# Mutating a nanobody against a DUF5615 protein

The surface this nanobody covers has two parts, a stretch of helix and a neighboring pair of strands joined by a short loop. It is rich in glutamate and aspartate, with hydrophobic side chains in between. It belongs to a DUF5615 domain-containing protein from Rhizobium rhizogenes.

Target sequence: MKLLVDECLSPQLAQRARDAGFGESSHVTWMNKAGWKDWELKGFILEGDWTFVTINSVDFRGPRSNPGSSGEYAGVDLHAGLICFNAPDGIRRDAQLEMLDAAIQIIEEHGGEIINMLIEVTLEDDGIEAQIFSLPPQELD

Starting nanobody: QVQLVETGGGLVQPGGSLRLSCTASGFNFDIWNMTWYRQAPGKQRELVAVIRARSQSANYTDSVRGRFTISRDNTKNMVYLQMNSLKPEDTAVYYCNVGGLDSWGQGTQVTVSS

In silico complex, binder last:
């Protein structure tokens, strides 16, 4: 599994993912994809089997209340996982690293891969909450 | 591996008190919000209280506000639930949880009965 970190997040997240055992992890700017539009980046993500990490969550997963109803992952039947950070604007690098550590905790508990899964990581005040869902959503229970 | 061990449940009369404890391990306790849930027989698991990681501010479901107090000790990786003025409606298995992760302990039974 390899993480691709979106342009608006710190490149240190890619190094943190490498240090955590995801050695092929990278950052959009390290792949010469800086400034790419979301639909172009989605093509690169899906072709490369990247697990994508973004704070622009609505652009990729759509509204949080109805993930996959819109955004770039709408209609995507197979992907290597999407990690969405939900936090106030301008979050500091230290908070980004803590949110990534939380996502990695979920990945490890899920068996080391998150195929067709969405991880929501939320910074609420100074604490983290995180949840994992199917993407596309499944109608269960 | 996340491990959660709930203790402190028991049988108590209406109006009584209990203090629940949760011992947590296998994750960085200091960064996660912690939650108490409860599940009565035949019902869905419901939120009881949330305590935030560093500020330790707390939120409660309406049915327990003013009667229950959540607290945490980050040096011991423990979460507590002080339950006062207990009612028969508080009868349930109580679970602690880490920021919404799908990792659960065995829970601790609280029974409020005359």
């Amino acid at each position: 599994m390899k993480l691709l970190v979106d342009e608006c997040l710190s490149p240190q997240l890619a190094q943190r993912a490498r240090d955590a055992g995801f050695g092929e992890s990278s950052h959009v700017t390290w792949m010469n994809k800086a400034g790419w539009k979301d639909w172009e980046l989605k093509g690169f993500i899906l072709e490369g089997d990247w697990t994508f990490v973004t704070i622009n969550s609505v652009d990729f997963r759509g509204p949080r209340s109805n993930p996959g109803s819109s955004g770039e992952y709408a209609g995507v039947d197979l992907h290597a996982g999407l990690i969405c950070f939900n936090a106030p604007d301008g979050i500091r690098r230290d908070a980004q690293l803590e949110m990534l550590d939380a996502a990695i905790q979920i990945i490890e508990e899920h068996g080391g891969e998150i195929i067709n899964m969405l991880i929501e990581v939320t910074l609420e005040d100074d604490g983290i909450e995180a949840q994992i869902f199917s993407l596309p959503p499944q109608e269960l229970d | 591996q996340v491990q959660l061990v709930e203790t402190g449940g028991g049988l108590v009369q209406p109006g009584g008190s209990l203090r629940l404890s949760c011992t947590a391990s296998g994750f960085n306790f200091d960064i996660w919000n912690m939650t108490w849930y409860r599940q009565a027989p035949g019902k869905q698991r419901e939120l009881v209280a949330v305590i935030r990681a560093r500020s330790q501010s707390a939120n409660y479901t309406d049915s327990v506000r003013g009667r229950f107090t959540i607290s945490r000790d980050n040096t011991k990786n423990m979460v507590y639930l002080q339950m006062n003025s207990l009612k028969p409606e508080d009868t349930a298995v109580y679970y602690c949880n880490v920021g919404g992760l799908d990792s659960w302990g065995q829970g601790t039974q609280v029974t409020v009965s005359s």

Residues are numbered sequentially along each chain, not by an antibody scheme. Every structure and every effect on binding here is a computed prediction, and none has been measured. Each mutant is made from the best design so far, called the reference, and compared with it.

## N28R

What happens when the nanobody's N28, in CDR1, becomes arginine?

Result: The calculation strongly favors this mutant, which becomes the reference.

N28 has no steady contact with the target, whereas R28 forms salt bridges with E98 and D101 on the target helix. A long, positive side chain plausibly suits this acidic patch. Contacts appear elsewhere too: the nanobody's G26 backbone hydrogen-bonds to target Q105, F27 rests against that same glutamine, and N33 gains a hydrogen bond to the backbone of target E124.

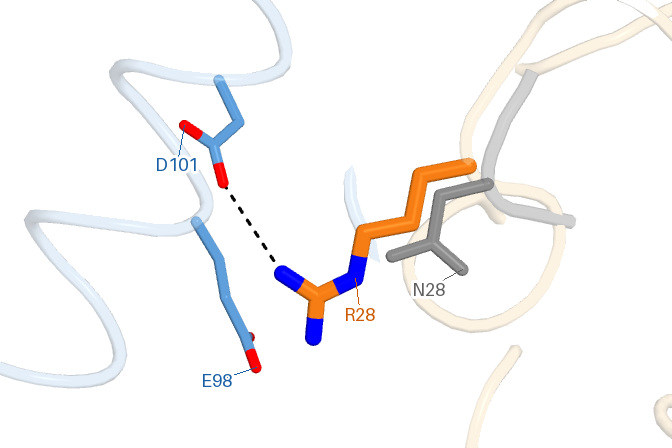
N28R beside target E98 and D101, with the old side chain in gray, the new one in orange and target residues in blue. Here and below, any dashes link polar atoms that lie close in one sampled model; the text follows the consensus of the predictions, so the two can differ.

## N33I

How does isoleucine fare in place of N33, further along CDR1?

Result: N33I is heavily disfavored.

N33 lies against the target's G127 and E129, pairs backbone to backbone with I128, and hydrogen-bonds to E129 and the E124 backbone. I33 keeps the backbone pairing and touches G127 and I128, but its hydrocarbon side chain cannot make the other hydrogen bonds. Losing them probably outweighs a new contact between the nanobody's W32 and target Q105.

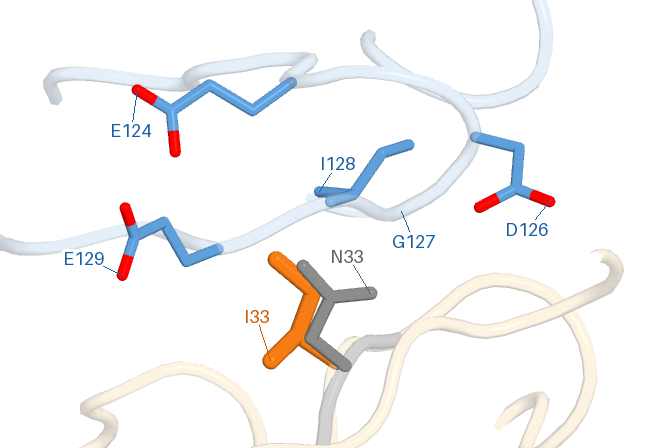
N33I with target E124, D126, G127, I128 and E129.

## F27I

Does it matter if F27 in CDR1 trades its ring for a branched chain?

Result: The calculation is essentially indifferent, and the reference keeps F27.

Both side chains lean on Q105 of the target helix, so this contact does not seem to require an aromatic ring. The mutant adds a hydrogen bond from the backbone of nanobody Q1 to target E109, with no evident benefit.

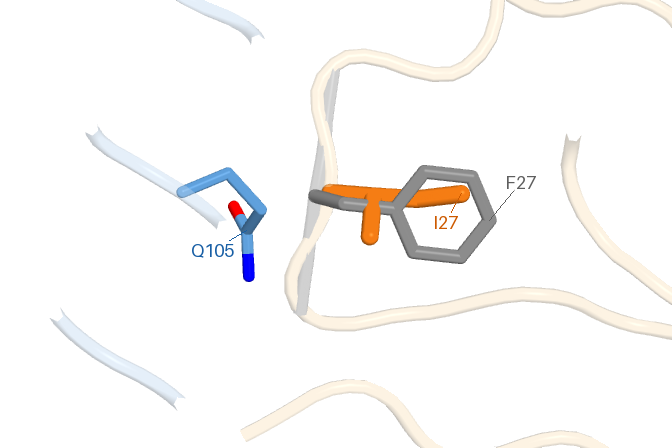
F27I next to target Q105.

## R54E

What does reversing the charge of R54 in CDR2 do?

Result: The reversal is strongly disfavored.

R54 forms a salt bridge with target E98, lies against D126 and hydrogen-bonds to that aspartate through the backbone. With glutamate here, the nanobody can no longer be placed reliably. A negative charge between these acidic residues likely turns attraction into repulsion.

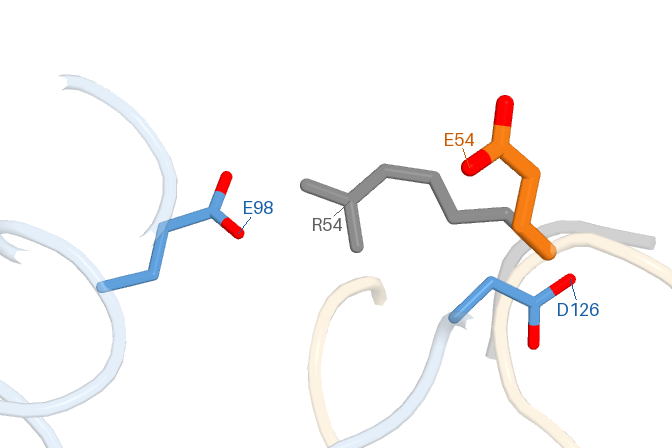
R54E with target E98 and D126.

## W32I

Can a smaller hydrophobic residue stand in for W32 of CDR1?

Result: The calculation disfavors W32I by a wide margin.

The tryptophan spans both parts of the site, touching A102 on the target helix and I128, E129 and A130 on the strand. The mutant's position on the target is uncertain. Isoleucine is also hydrophobic, but presumably too small to cover what the broad, flat ring does.

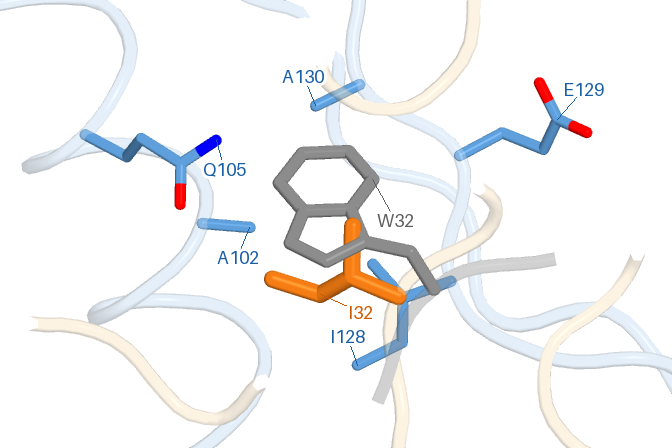
W32I among target A102, Q105, I128, E129 and A130.

## R54I

What if position 54 in CDR2 carries an uncharged isoleucine?

Result: This mutant is sharply disfavored.

Isoleucine cannot reproduce the arginine's salt bridge to target E98, and it offers acidic D126 only a nonpolar neighbor. No dependable binding geometry emerges. Since a neutral residue fares badly as well as a negative one, the positive charge itself appears to matter.

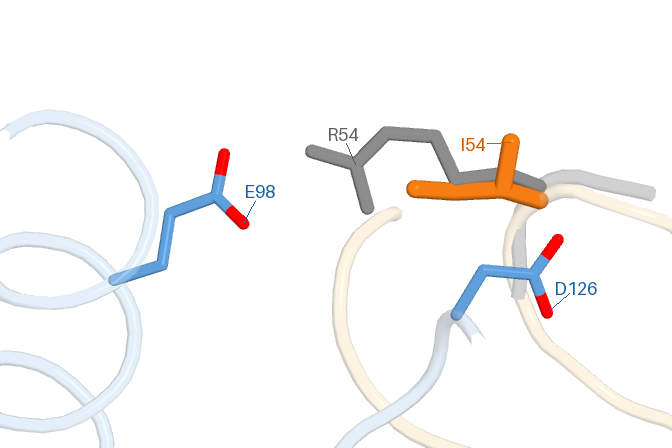
R54I with target E98 and D126.

## L101A

What comes of trimming L101 in CDR3 to alanine?

Result: The trimmed version is strongly disfavored by the calculation.

L101 nestles against I106 on the target helix and A130 on the strand, a small hydrophobic patch. Alanine's methyl group is probably too short to cover it, and the prediction no longer settles on a clear complex.

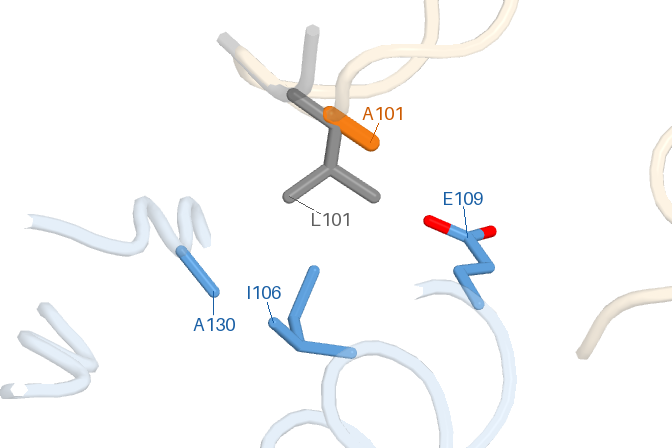
L101A near target I106, E109 and A130.

## S55L

How does leucine do in place of the small, polar S55 of CDR2?

Result: S55L is disfavored, though not drastically.

S55 hydrogen-bonds to D126 in the target loop through both backbone and side chain. L55 merely rests against it, and the bond between nanobody N33 and the target's E124 backbone also disappears. A hydroxyl seems a better partner for this aspartate than a bulky nonpolar group.

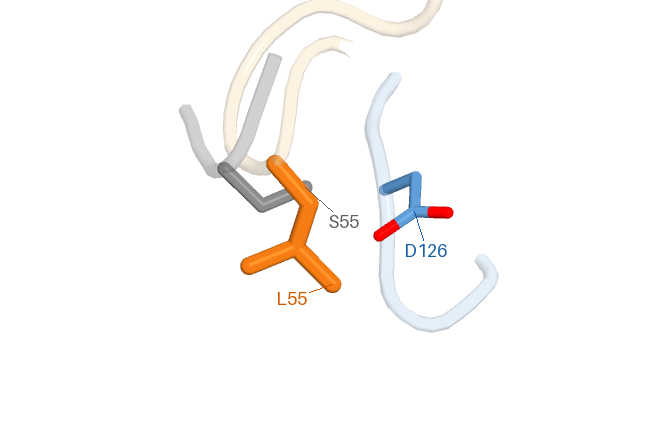
S55L beside target D126.

## G100F

What happens when G100 in CDR3 acquires an aromatic ring?

Result: The calculation comes out heavily against G100F.

The glycine only grazes target A130. With phenylalanine there is no trustworthy placement of the nanobody, so new contacts cannot be read off. A wide, rigid ring may be hard to accommodate here, or may be a poor match for the acidic residues nearby.

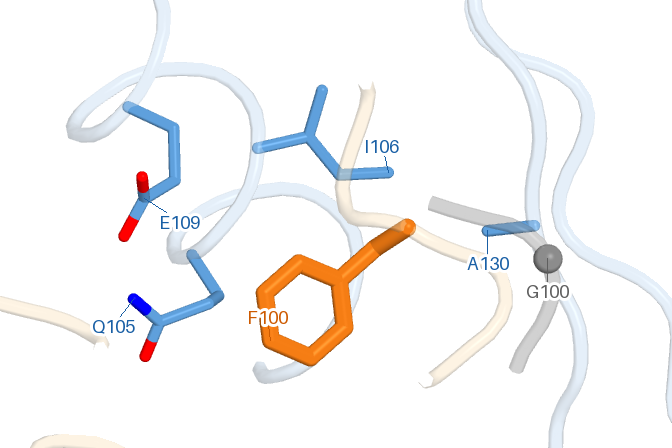
G100F laid onto the earlier design's pose, with target Q105, I106, E109 and A130.

## R28S

Can serine take over from the arginine introduced at position 28 of CDR1?

Result: Serine is disfavored, and by a lot.

R28 reaches the target's E98 and D101 with its positive charge. Serine is short and neutral, so it cannot form those salt bridges, and the modelled complex becomes uncertain. Polarity alone does not appear to be enough.

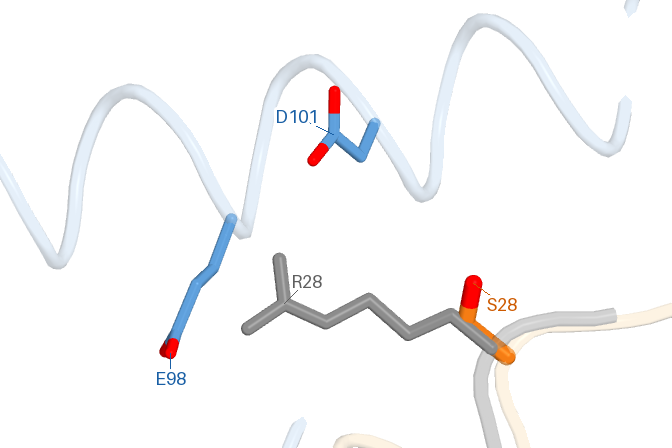
R28S with target E98 and D101.

## R28G

And what about glycine, with no side chain, at the same position?

Result: R28G is also strongly disfavored.

Nothing remains to pair with target E98 and D101, and the nanobody finds no well-defined position. Glycine may loosen the loop too. But asparagine, serine and glycine all fall well behind arginine, which points to reach and positive charge as the shared deficit.

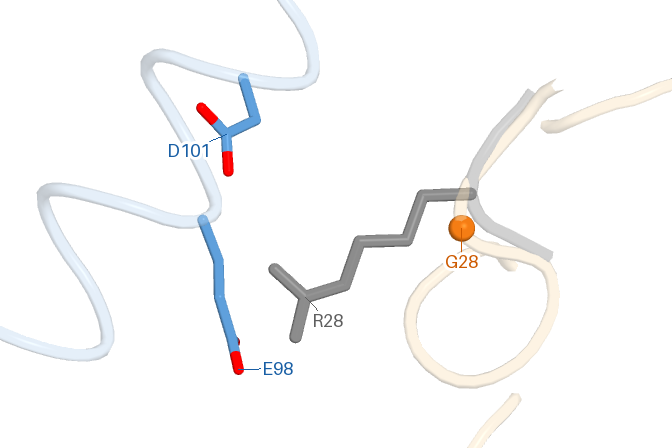
R28G with target E98 and D101.

## R54K

How does lysine compare with arginine at position 54 of CDR2?

Result: Lysine is favored by the calculation, and R54K joins N28R in the reference.

K54 does what R54 does: it forms the salt bridge with target E98, lies against D126 and keeps the backbone hydrogen bond to it. Retaining the charge fits the lesson of glutamate and isoleucine, but the contacts do not explain why lysine comes out ahead.

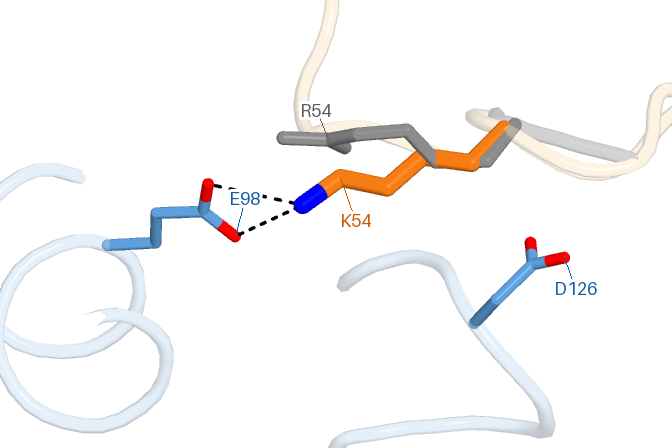
R54K with target E98 and D126.

## G100K

What does a lysine do in place of G100 in CDR3?

Result: The calculation favors G100K, so it is carried forward with N28R and R54K.

Where glycine just brushes target A130, K100 runs alongside E129 and forms a salt bridge with it. The position evidently can hold a side chain. A slender, flexible, positive one probably suits the acidic strand in a way that phenylalanine's ring does not.

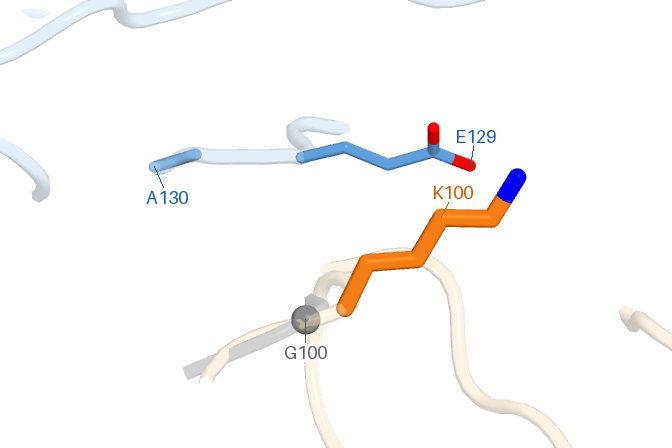
G100K with target E129 and A130.

## G99R

What about a positive residue one step earlier in CDR3, at G99?

Result: G99R is strongly disfavored.

G99 makes a backbone-to-backbone hydrogen bond with target A130, which brings the chains very close. With arginine, the binding geometry is left unresolved. There may be no room for a large side chain, even one whose charge complements the surface.

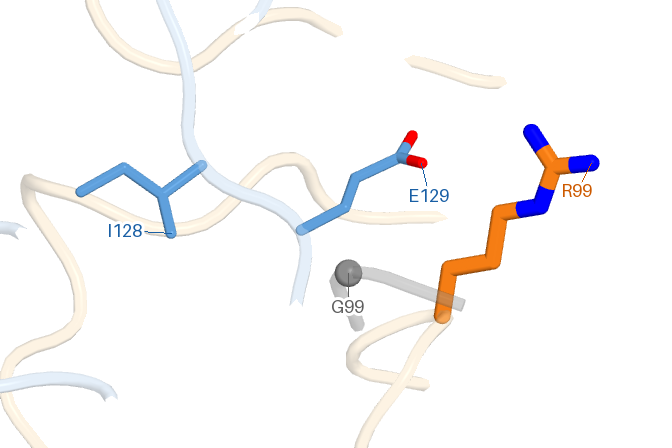
G99R near target I128 and E129.

## G99E

How does the opposite charge fare at position 99?

Result: Glutamate is likewise heavily disfavored by the calculation.

The complex again cannot be modelled with confidence, so the glycine's backbone bond to target A130 is no longer assured. Repulsion from target E129 could contribute. With both charges faring badly, however, the simpler inference is that this spot needs glycine's small size or backbone flexibility.

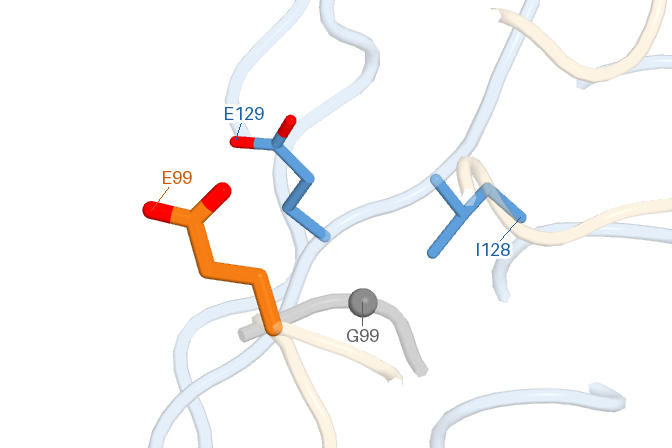
G99E laid onto the earlier design's pose, with target I128 and E129.

## L101A, with K54 and K100

What does alanine at position 101 of CDR3 do now that the reference carries both lysines?

Result: It is disfavored again, though less severely, and L101 stays.

This time the nanobody keeps a defined position. A101 loses the leucine's contact with target I106 and makes only glancing contact with A130. The lysines may help hold the complex together, but they do not appear to replace the hydrophobic contact.

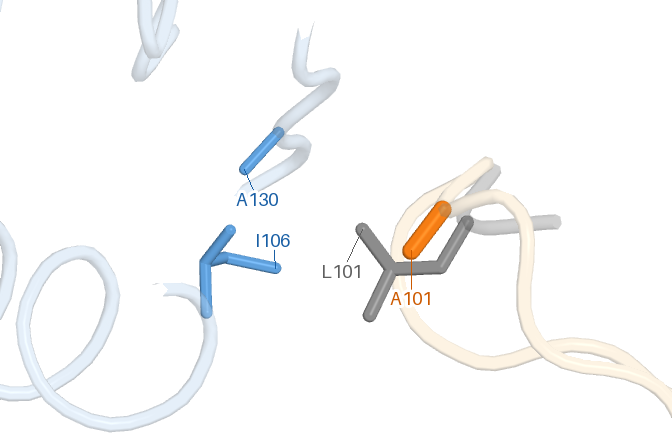
L101A with target I106 and A130.

## N33D

Can aspartate, nearly the same shape as asparagine, serve at position 33 of CDR1?

Result: The calculation strongly disfavors N33D.

The amide of N33 can donate hydrogen bonds to target E129 and the E124 backbone. Aspartate lacks that donor and brings a negative charge to an acidic strand, and the mutant has no reliable placement. Isoleucine lacks the donor as well, suggesting a common cause.

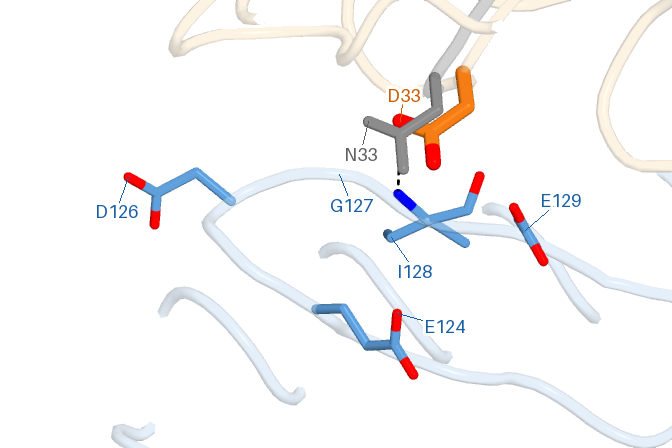
N33D with target E124, D126, G127, I128 and E129.

## The final design

The best design carries N28R, R54K and G100K. The calculation strongly favors it over the starting nanobody and predicts its interface with confidence.

Final nanobody: QVQLVETGGGLVQPGGSLRLSCTASGFRFDIWNMTWYRQAPGKQRELVAVIRAKSQSANYTDSVRGRFTISRDNTKNMVYLQMNSLKPEDTAVYYCNVGKLDSWGQGTQVTVSS

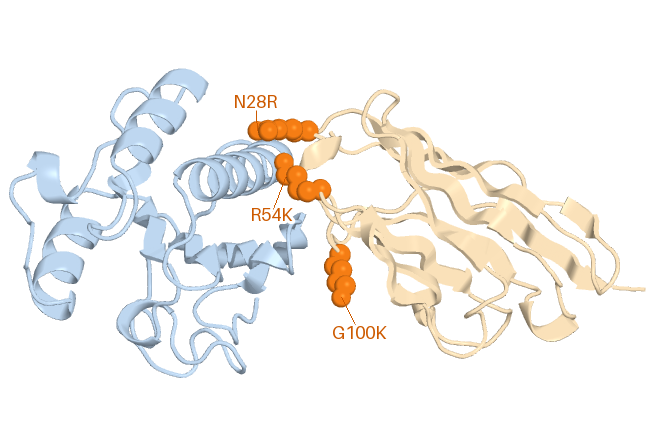
The whole final complex, with the target in pale blue, the nanobody in pale orange and the side chains that differ from the start as orange spheres.

## What this target wants from a binder

The predictions favor long, positive side chains facing the target's acidic residues. The nanobody's R28 pairs with E98 and D101, despite lying near the target's like-charged R16. K54 also pairs with E98, and K100 with E129. The nanobody's R52 forms a salt bridge with D125 in the final model, having started on E124, but its contribution is untested.

Between the target's helix and strand, the predictions favor substantial hydrophobic residues: W32 over A102 and I128 to A130, and L101 against I106 and A130. Nanobody position 27, beside target Q105, accepts phenylalanine or isoleucine about equally.

Along the target's strand and loop, they favor close hydrogen bonding. The nanobody's I31 and N33 pair with the backbone of I128, and G99 with that of A130. The N33 amide bonds to E129 and the E124 backbone, and the S55 hydroxyl to D126.

The changes to avoid, as modelled, are losing the positive charge at nanobody position 28 or 54, placing an acid at 33 or 54, making 33 or 55 hydrophobic, shrinking W32 or L101, and putting phenylalanine at 100. Position 99 is best left as glycine, since even on this acidic surface a positive charge is favored only where it seems to have room and a partner to reach.